The target is homoprotocatechuate catabolism bifunctional isomerase/decarboxylase from Enterobacterales, possibly just one domain of it.

Target sequence: MQSGGTLAVIIGDTARKVPAAQVGRYLAGYALANDVSLPESSFYRPAIKAKCRDGFCPLGEIGQLENADRLEIVTEINGVEQDRWSTADLVRSVPELIAAISDFITLQPGDAVLIGTPHQRVEIKPGDEVTVRAAGLPTLTNRVTQAGAAS

Starting binder: GPPPRFRISIRRSANGRPTSLRVEDPDGRTITILLGEADLPDEEFERRLARLAEALRRFAESERRAYERKRR

Backbone model:
Amino acid sequence: MQSGGTLAVIIGDTARKVPAAQVGRYLAGYALANDVSLPESSFYRPAIKAKCRDGFCPLGEIGQLENADRLEIVTEINGVEQDRWSTADLVRSVPELIAAISDFITLQPGDAVLIGTPHQRVEIKPGDEVTVRAAGLPTLTNRVTQAGAAS
Amino acid sequence: GPPPRFRISIRRSANGRPTSLRVEDPDGRTITILLGEADLPDEEFERRLARLAEALRRFAESERRAYERKRR
């Protein structure tokens, strides 16, 4: 199992073909996320996998950010920092990403878009406590159970 | 030919209902969309999921082409 601390953009209103300058109007806010993954095997022919357990992508509480494109995200495993990265290192800003996605997809209220990470994911195992931190957002702490779910 | 650079997967709950779509670039860019719990019949939800998966595939390819153009 692998973990990647990242940012989730929470959609608050139906968004289709939204210009980047207007994206903020469609967002409910932001949350930290622990994007837990199992090994995956296929490309161009999507692997449809039965999920082991619910909670593969724990989300923190929603908060607000003045600038989501200058946010440092830290992931700790059992109290020890294992990863650190900045959203400023991504090729596209959050508004540019949401706008681009909205050209292809209608985003609905309650959808959450995880913006990904530029770094390698961190290995985790059942029993690990994962904490994701970033200034201005509620901290996310979860404990890995079978197949990555947290209580 | 060269292997595809993007992975598309569907995450499902214990009941089999889809809960997320993921497009992953092996070079570190992942776009994951967590689907809100909708009160839709399973068949309708599966059709929506199939349309979303196809749209994400096209989006991932479009992002790859834009990235390659920037590097030139």

Every structure here is computed, and every verdict on binding is a prediction, not a measurement.

## Step 1

What does R7->K/E63->Q do to the starting design, the first parent? Binder R7 has no stable contact, while E63 forms a salt bridge with target R92.

Prediction: Modelled binding is about the same, so the parent stays. Neither new residue holds a contact, but the binder shifts and its T32 hydrogen-bonds to target D35, which may offset the lost bridge.

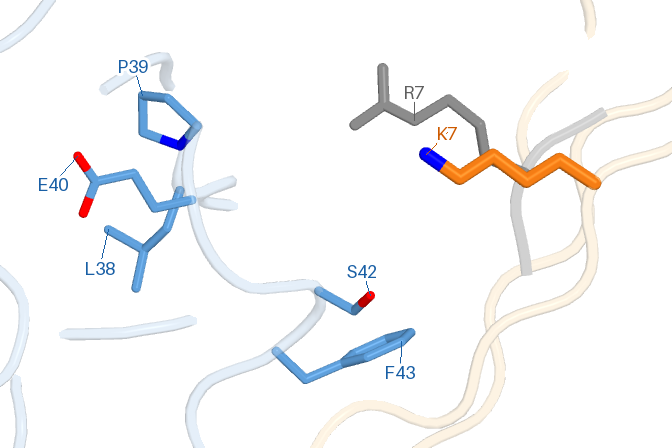
R7->K near target E40 and F43, with the old side chain gray, the new one orange and target residues blue. The close-ups each come from a single predicted structure, whose polar contacts are dashed; only those that persist from model to model count as bonds in the text.

## Step 2

How does R58->A/A66->R fare? In the binder's helix, R58 grazes target F104 and A66 makes no lasting contact.

Prediction: The modelled interface is no better or worse, and the parent is kept. A58 packs against F104. R66 lies against target R92, where repulsion between positive charges may cancel the added packing.

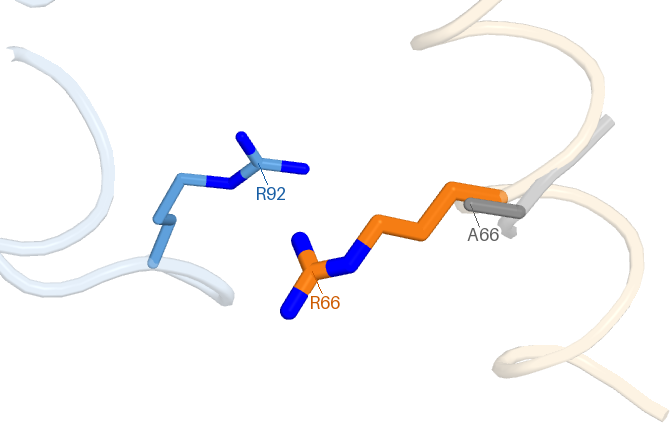
A66->R beside target R92.

## Step 3

What about R11->Y/S20->Q? Binder R11 salt-bridges target D35, hydrogen-bonds to the V36 backbone and rests on F56; binder S20 has no steady partner.

Prediction: Expected binding hardly moves, leaving the parent in place. Y11 keeps none of those interactions and Q20 only brushes target C57, so R11's contacts seem dispensable here.

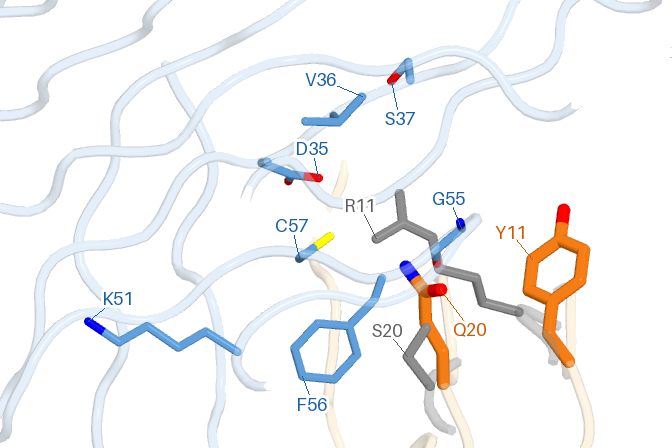
R11->Y/S20->Q near target D35, F56 and C57.

## Step 4

Does R7->P/R57->L matter, when neither binder arginine steadily touches the target?

Prediction: The variant is a comparable predicted binder and is not adopted. Both new nonpolar side chains reach target F43 in a shifted pose, with no net benefit.

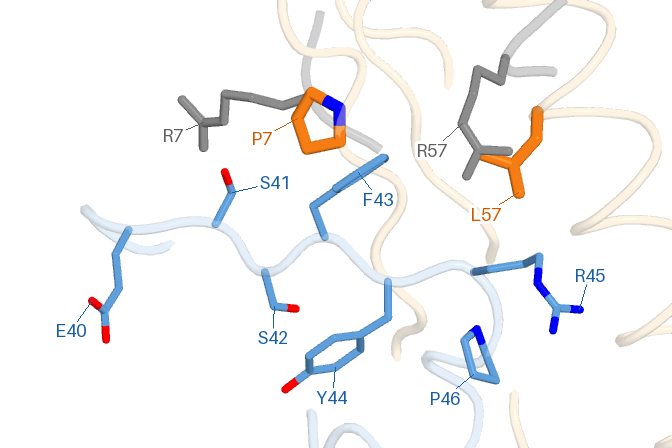
R7->P/R57->L around target F43.

## Step 5

What follows from R57->Y/F59->R? Binder R57 has no stable contact, and F59 nestles against target A100, I101 and F104.

Prediction: The modelled interaction gets weaker, with no reliable placement of the binder, and the parent stays. A charged arginine plausibly suits this hydrophobic patch poorly, though Y57 may contribute.

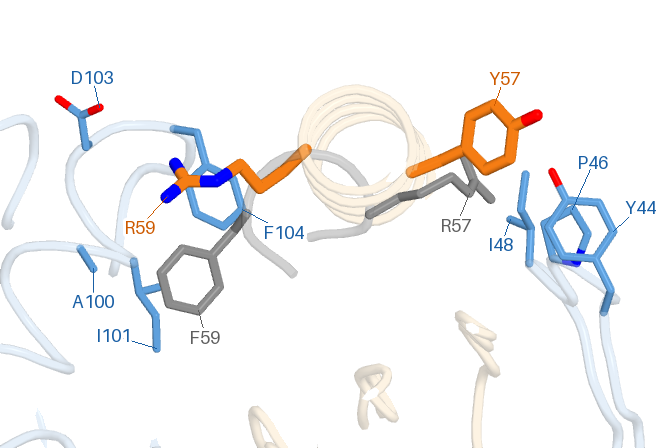
R57->Y/F59->R near target Y44, A100, I101 and F104.

## Step 6

How do the loop changes D27->L/L35->Q play out? Binder D27 lacks a steady contact, and L35 skims target D111.

Prediction: The pair is predicted to weaken binding and is dropped. The binding pose becomes uncertain, which such sparse contacts do not explain.

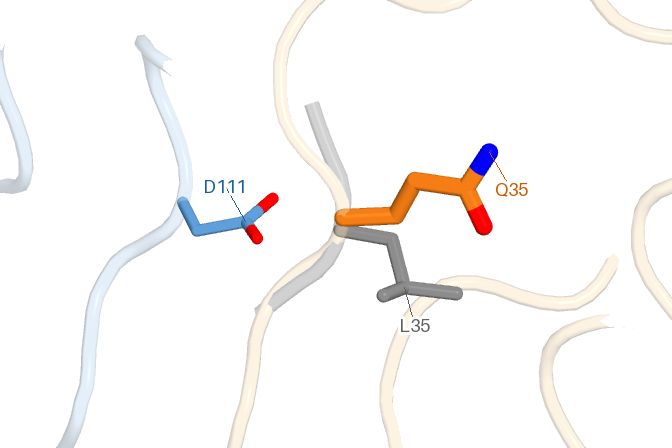
L35->Q beside target D111.

## Step 7

What happens with P4->A/G36->R? Binder P4 has no lasting contact, while G36 makes a backbone hydrogen bond to target D111.

Prediction: Computed binding holds level, and the parent remains. R36 keeps that bond and adds packing against target G110, apparently too little to matter; A4 gains no contact.

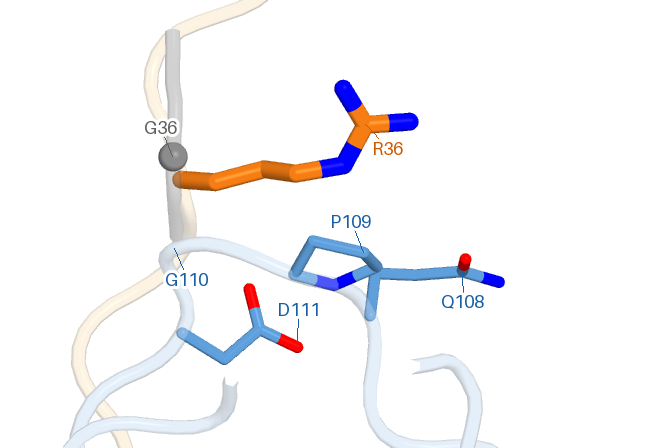
G36->R near target G110 and D111.

## Step 8

And R12->L/G36->R? Binder R12 has no steady partner, and G36 has its backbone bond to target D111.

Prediction: The modelled interface improves greatly, making this the new parent. R36 retains the bond, lies along target Q108 and G110, and hydrogen-bonds to the P109 backbone. As the pose shifts, binder I33 meets target I101, though some other contacts go. L12 makes no stable contact. Since R36 brought no gain in step 7, L12 may help indirectly, but neither change is tested alone.

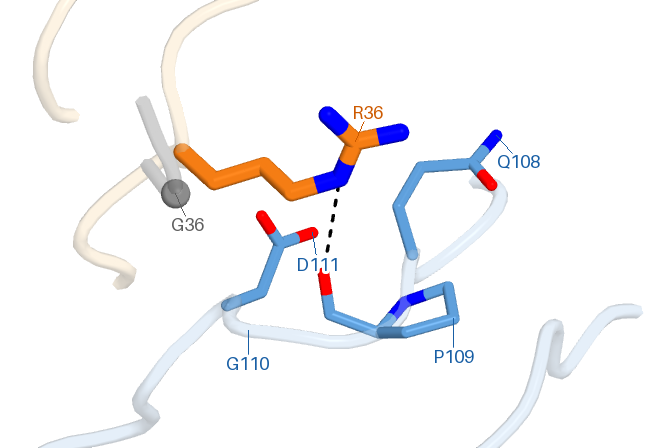
G36->R along target Q108, P109, G110 and D111.

## Step 9

What does T32->I/E63->Q bring? Binder T32, in the third strand, pairs backbone to backbone with target L114; E63 packs and forms a salt bridge with target R92.

Prediction: This is a better predicted binder and becomes the parent. I32 preserves the pairing and packs against target D35 and L114, while Q63 hydrogen-bonds to R92. Binder T30 switches its backbone partner from target G116 to T117. Isoleucine favors strands and adds nonpolar surface, a plausible benefit, although Q63 may share the credit.

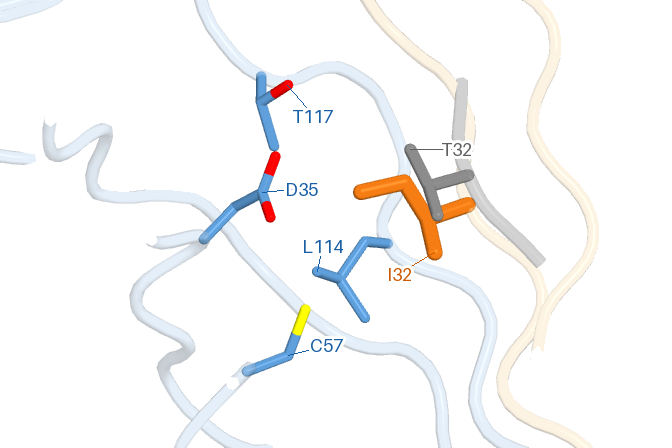
T32->I among target D35, C57, L114 and T117.

## Step 10

Where does L35->N/K70->M lead? Binder L35 grazes target D111. K70 rests on target L90 and V91 and hydrogen-bonds to the L90 backbone.

Prediction: The modelled interaction gets much weaker, no trustworthy pose emerges, and the parent stays. Methionine cannot donate lysine's side-chain hydrogen bond. A polar residue at 35, also present in step 6, could be responsible too.

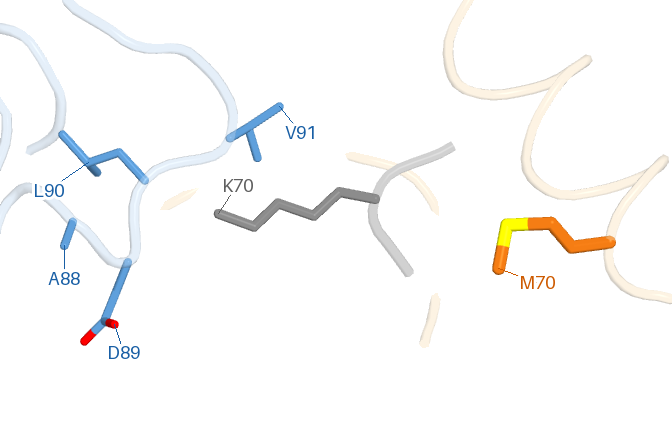
K70->M overlaid on the parent's pose, near target D89, L90 and V91.

## Step 11

What is the effect of R7->S/R29->V? Binder R7 now lies against target F43, and R29 against W85 and L90.

Prediction: Binding is predicted to weaken sharply, so both changes are discarded. The binder cannot be placed with confidence; the shorter side chains may fall short of surfaces the arginines cover.

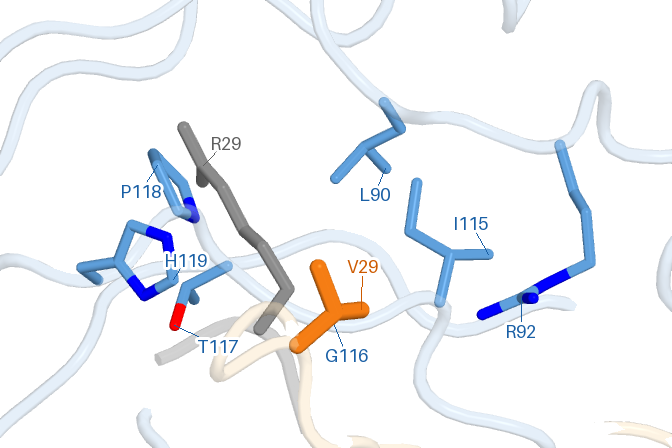
R29->V near target L90, T117 and H119.

## Step 12

How about L12->F/D39->N? Binder L12 lightly touches target Y44, A50, C52 and R53, while D39 has no stable contact.

Prediction: A far poorer predicted binder results, with no dependable pose, and the parent is retained. The bulkier ring might crowd its neighbors, but the contacts cannot settle the cause.

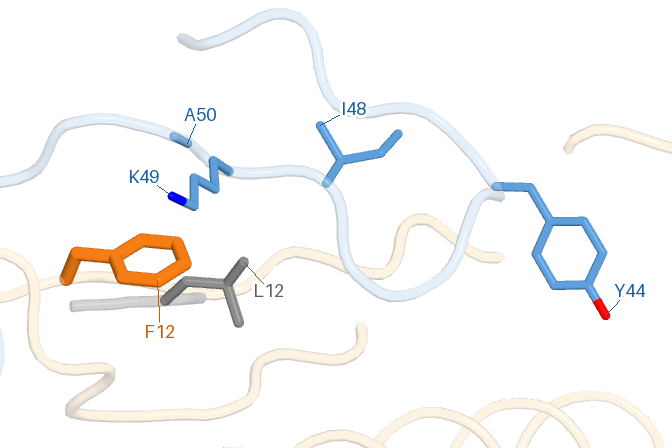
L12->F near target Y44 and A50.

## Step 13

What comes of R7->K/A55->G? Binder R7 packs against target F43, and A55 against F104.

Prediction: The modelled interface deteriorates, and the parent stands. K7 loses F43, G55 only skims F104, and binder R58 slips off that ring. Glycine removes a methyl group and tends to loosen helices, which may explain part of the loss.

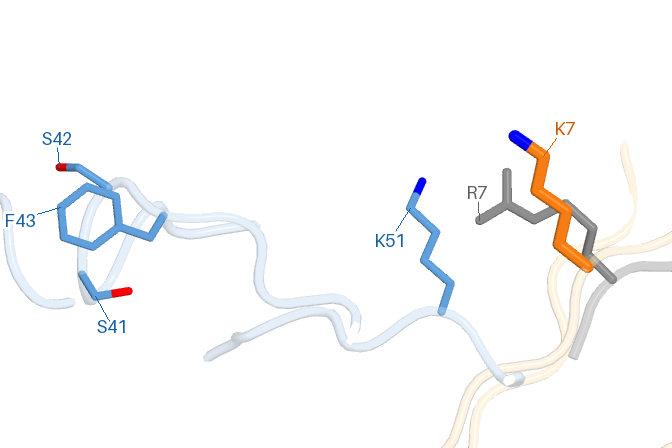
R7->K near target S42, F43 and K51.

## Step 14

What does E24->I/R36->K do? Binder E24 has no steady contact; R36 lies on target G110 and hydrogen-bonds to the P109 backbone and to D111.

Prediction: Expected binding weakens greatly and the pose is unresolved, so the parent stays. Lysine keeps the charge but lacks arginine's flat, hydrogen-bonding head, which may suit this loop. I24 cannot be ruled out.

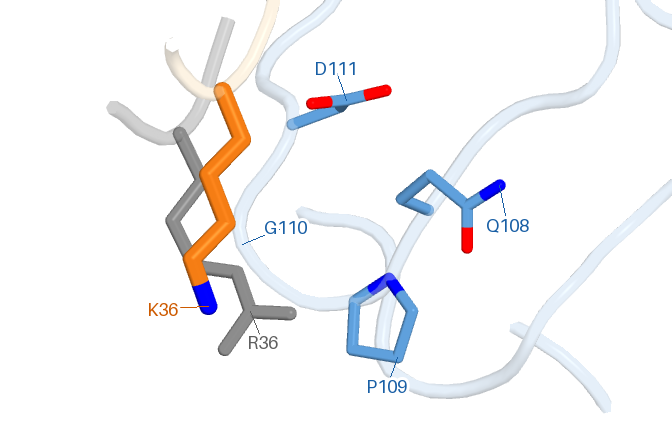
R36->K beside target Q108, P109, G110 and D111.

## Step 15

How does R29->D/I32->R compare? Binder R29 covers target W85 and L90. I32 packs against target D35 and L114 and pairs with the latter's backbone.

Prediction: The modelled interaction is much weaker, and the variant is set aside. Yet R32 keeps the pairing and salt-bridges D35, and D29 contacts target L90 and V91. The contacts explain little, though target W85 is no longer covered and binder A66 leaves target R92.

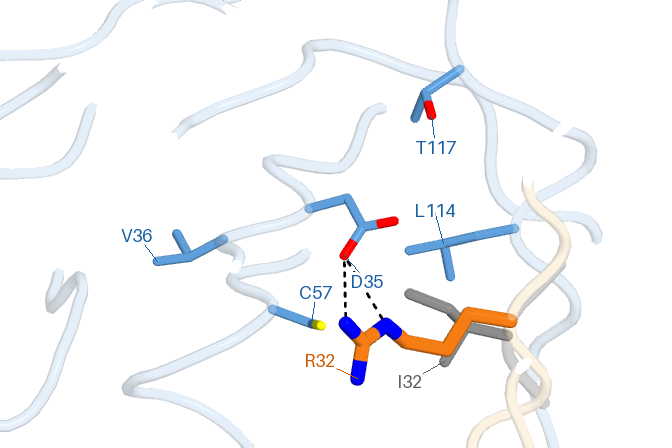
I32->R among target D35, C57 and L114.

## Step 16

What about the loop changes S13->A/A38->V? Binder S13 brushes target C52, and A38 has no lasting contact.

Prediction: The pair is predicted to strengthen binding and is carried forward as the parent. Neither new residue steadily touches the target, but binder D27 gains a backbone hydrogen bond to target H119. The effect is probably indirect.

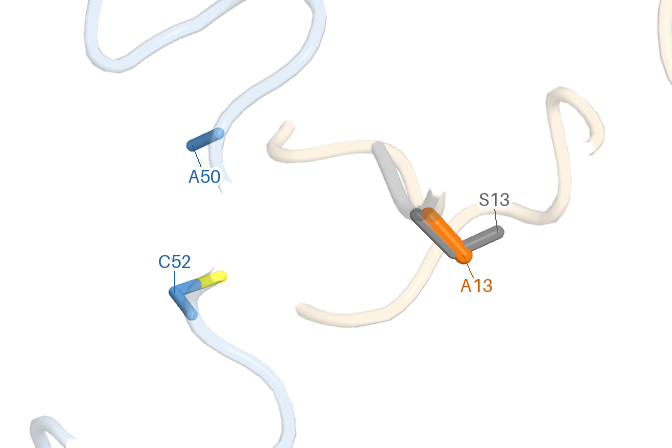
S13->A near target A50 and C52.

## Step 17

What happens with R11->L/R58->F? Binder R11 now only grazes target A50, while R58 packs against F104.

Prediction: The modelled interface deteriorates badly, leaving no credible pose, and the parent is kept. Earlier variants tolerated tyrosine at 11 and alanine at 58, so the trouble may lie in these particular replacements or the altered pose.

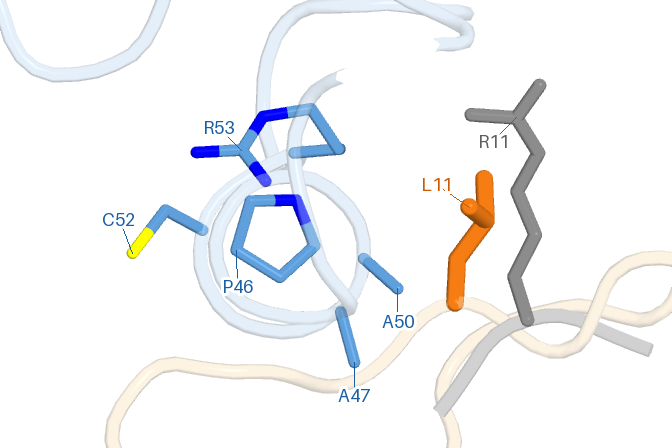
R11->L near target A50, C52 and R53.

## Step 18

How does S62->N/K70->R turn out? Binder S62 hydrogen-bonds to target R92. K70 bonds to the backbones of target D89 and L90 and rests on V91.

Prediction: This is a much poorer predicted binder, with an uncertain pose, and it is not kept. Both replacements are larger and may disturb the hydrogen-bond geometry.

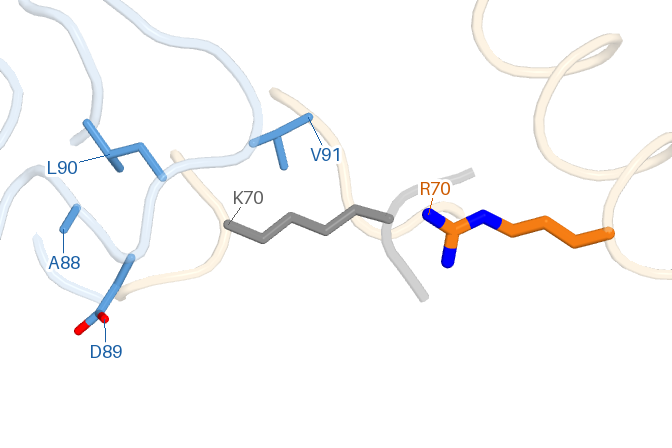
K70->R overlaid on the parent's pose, near target D89, L90 and V91.

## What this target wants

The best design comes from step 16. It carries R12->L/S13->A/T32->I/G36->R/A38->V/E63->Q and is a far better predicted binder than the start, with a confidently modelled interface.

Final binder: GPPPRFRISIRLAANGRPTSLRVEDPDGRTIIILLREVDLPDEEFERRLARLAEALRRFAESQRRAYERKRR

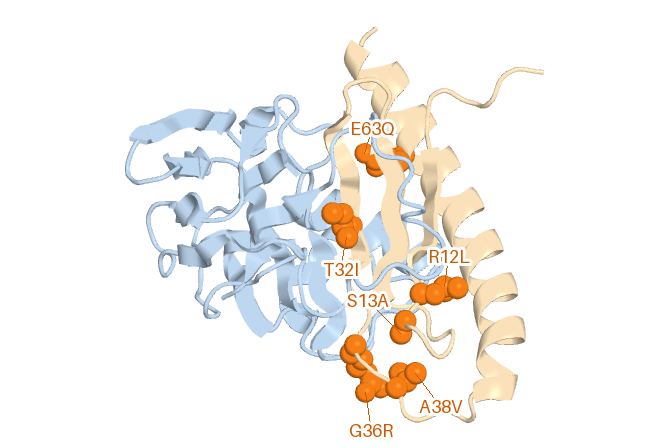
The final complex, with the target pale blue, the binder pale orange and side chains that differ from the start as orange spheres.

The predictions favor a binder strand whose positions 30, 32 and 34 pair with the backbones of target T117, L114 and A112. Nonpolar I32, I33 and L34 add packing against target L114, I101, C57 and L59. Arginines flank this strand: R29 on target L90 and H119, and R36 along the Q108 to D111 loop. Binder R22 keeps a salt bridge with target D35.

On the helix, they favor aromatic F59 against target L97, A100, I101 and F104, with A55 and R58 also on F104. Neutral polar S62 and Q63 hydrogen-bond to target R92, and lysine at 70 reaches the backbones of target D89 and L90. The nonpolar binder residues L12, A13 and V38 accompany gains without steady contacts of their own.

Because changes come in pairs, the cautions are tentative. The predictions disfavor charge at 32 or 59, glycine at 55, phenylalanine at 12 or 58, polar residues at 35 and short side chains at 29. Even the conservative swaps R36->K and K70->R accompany large predicted losses.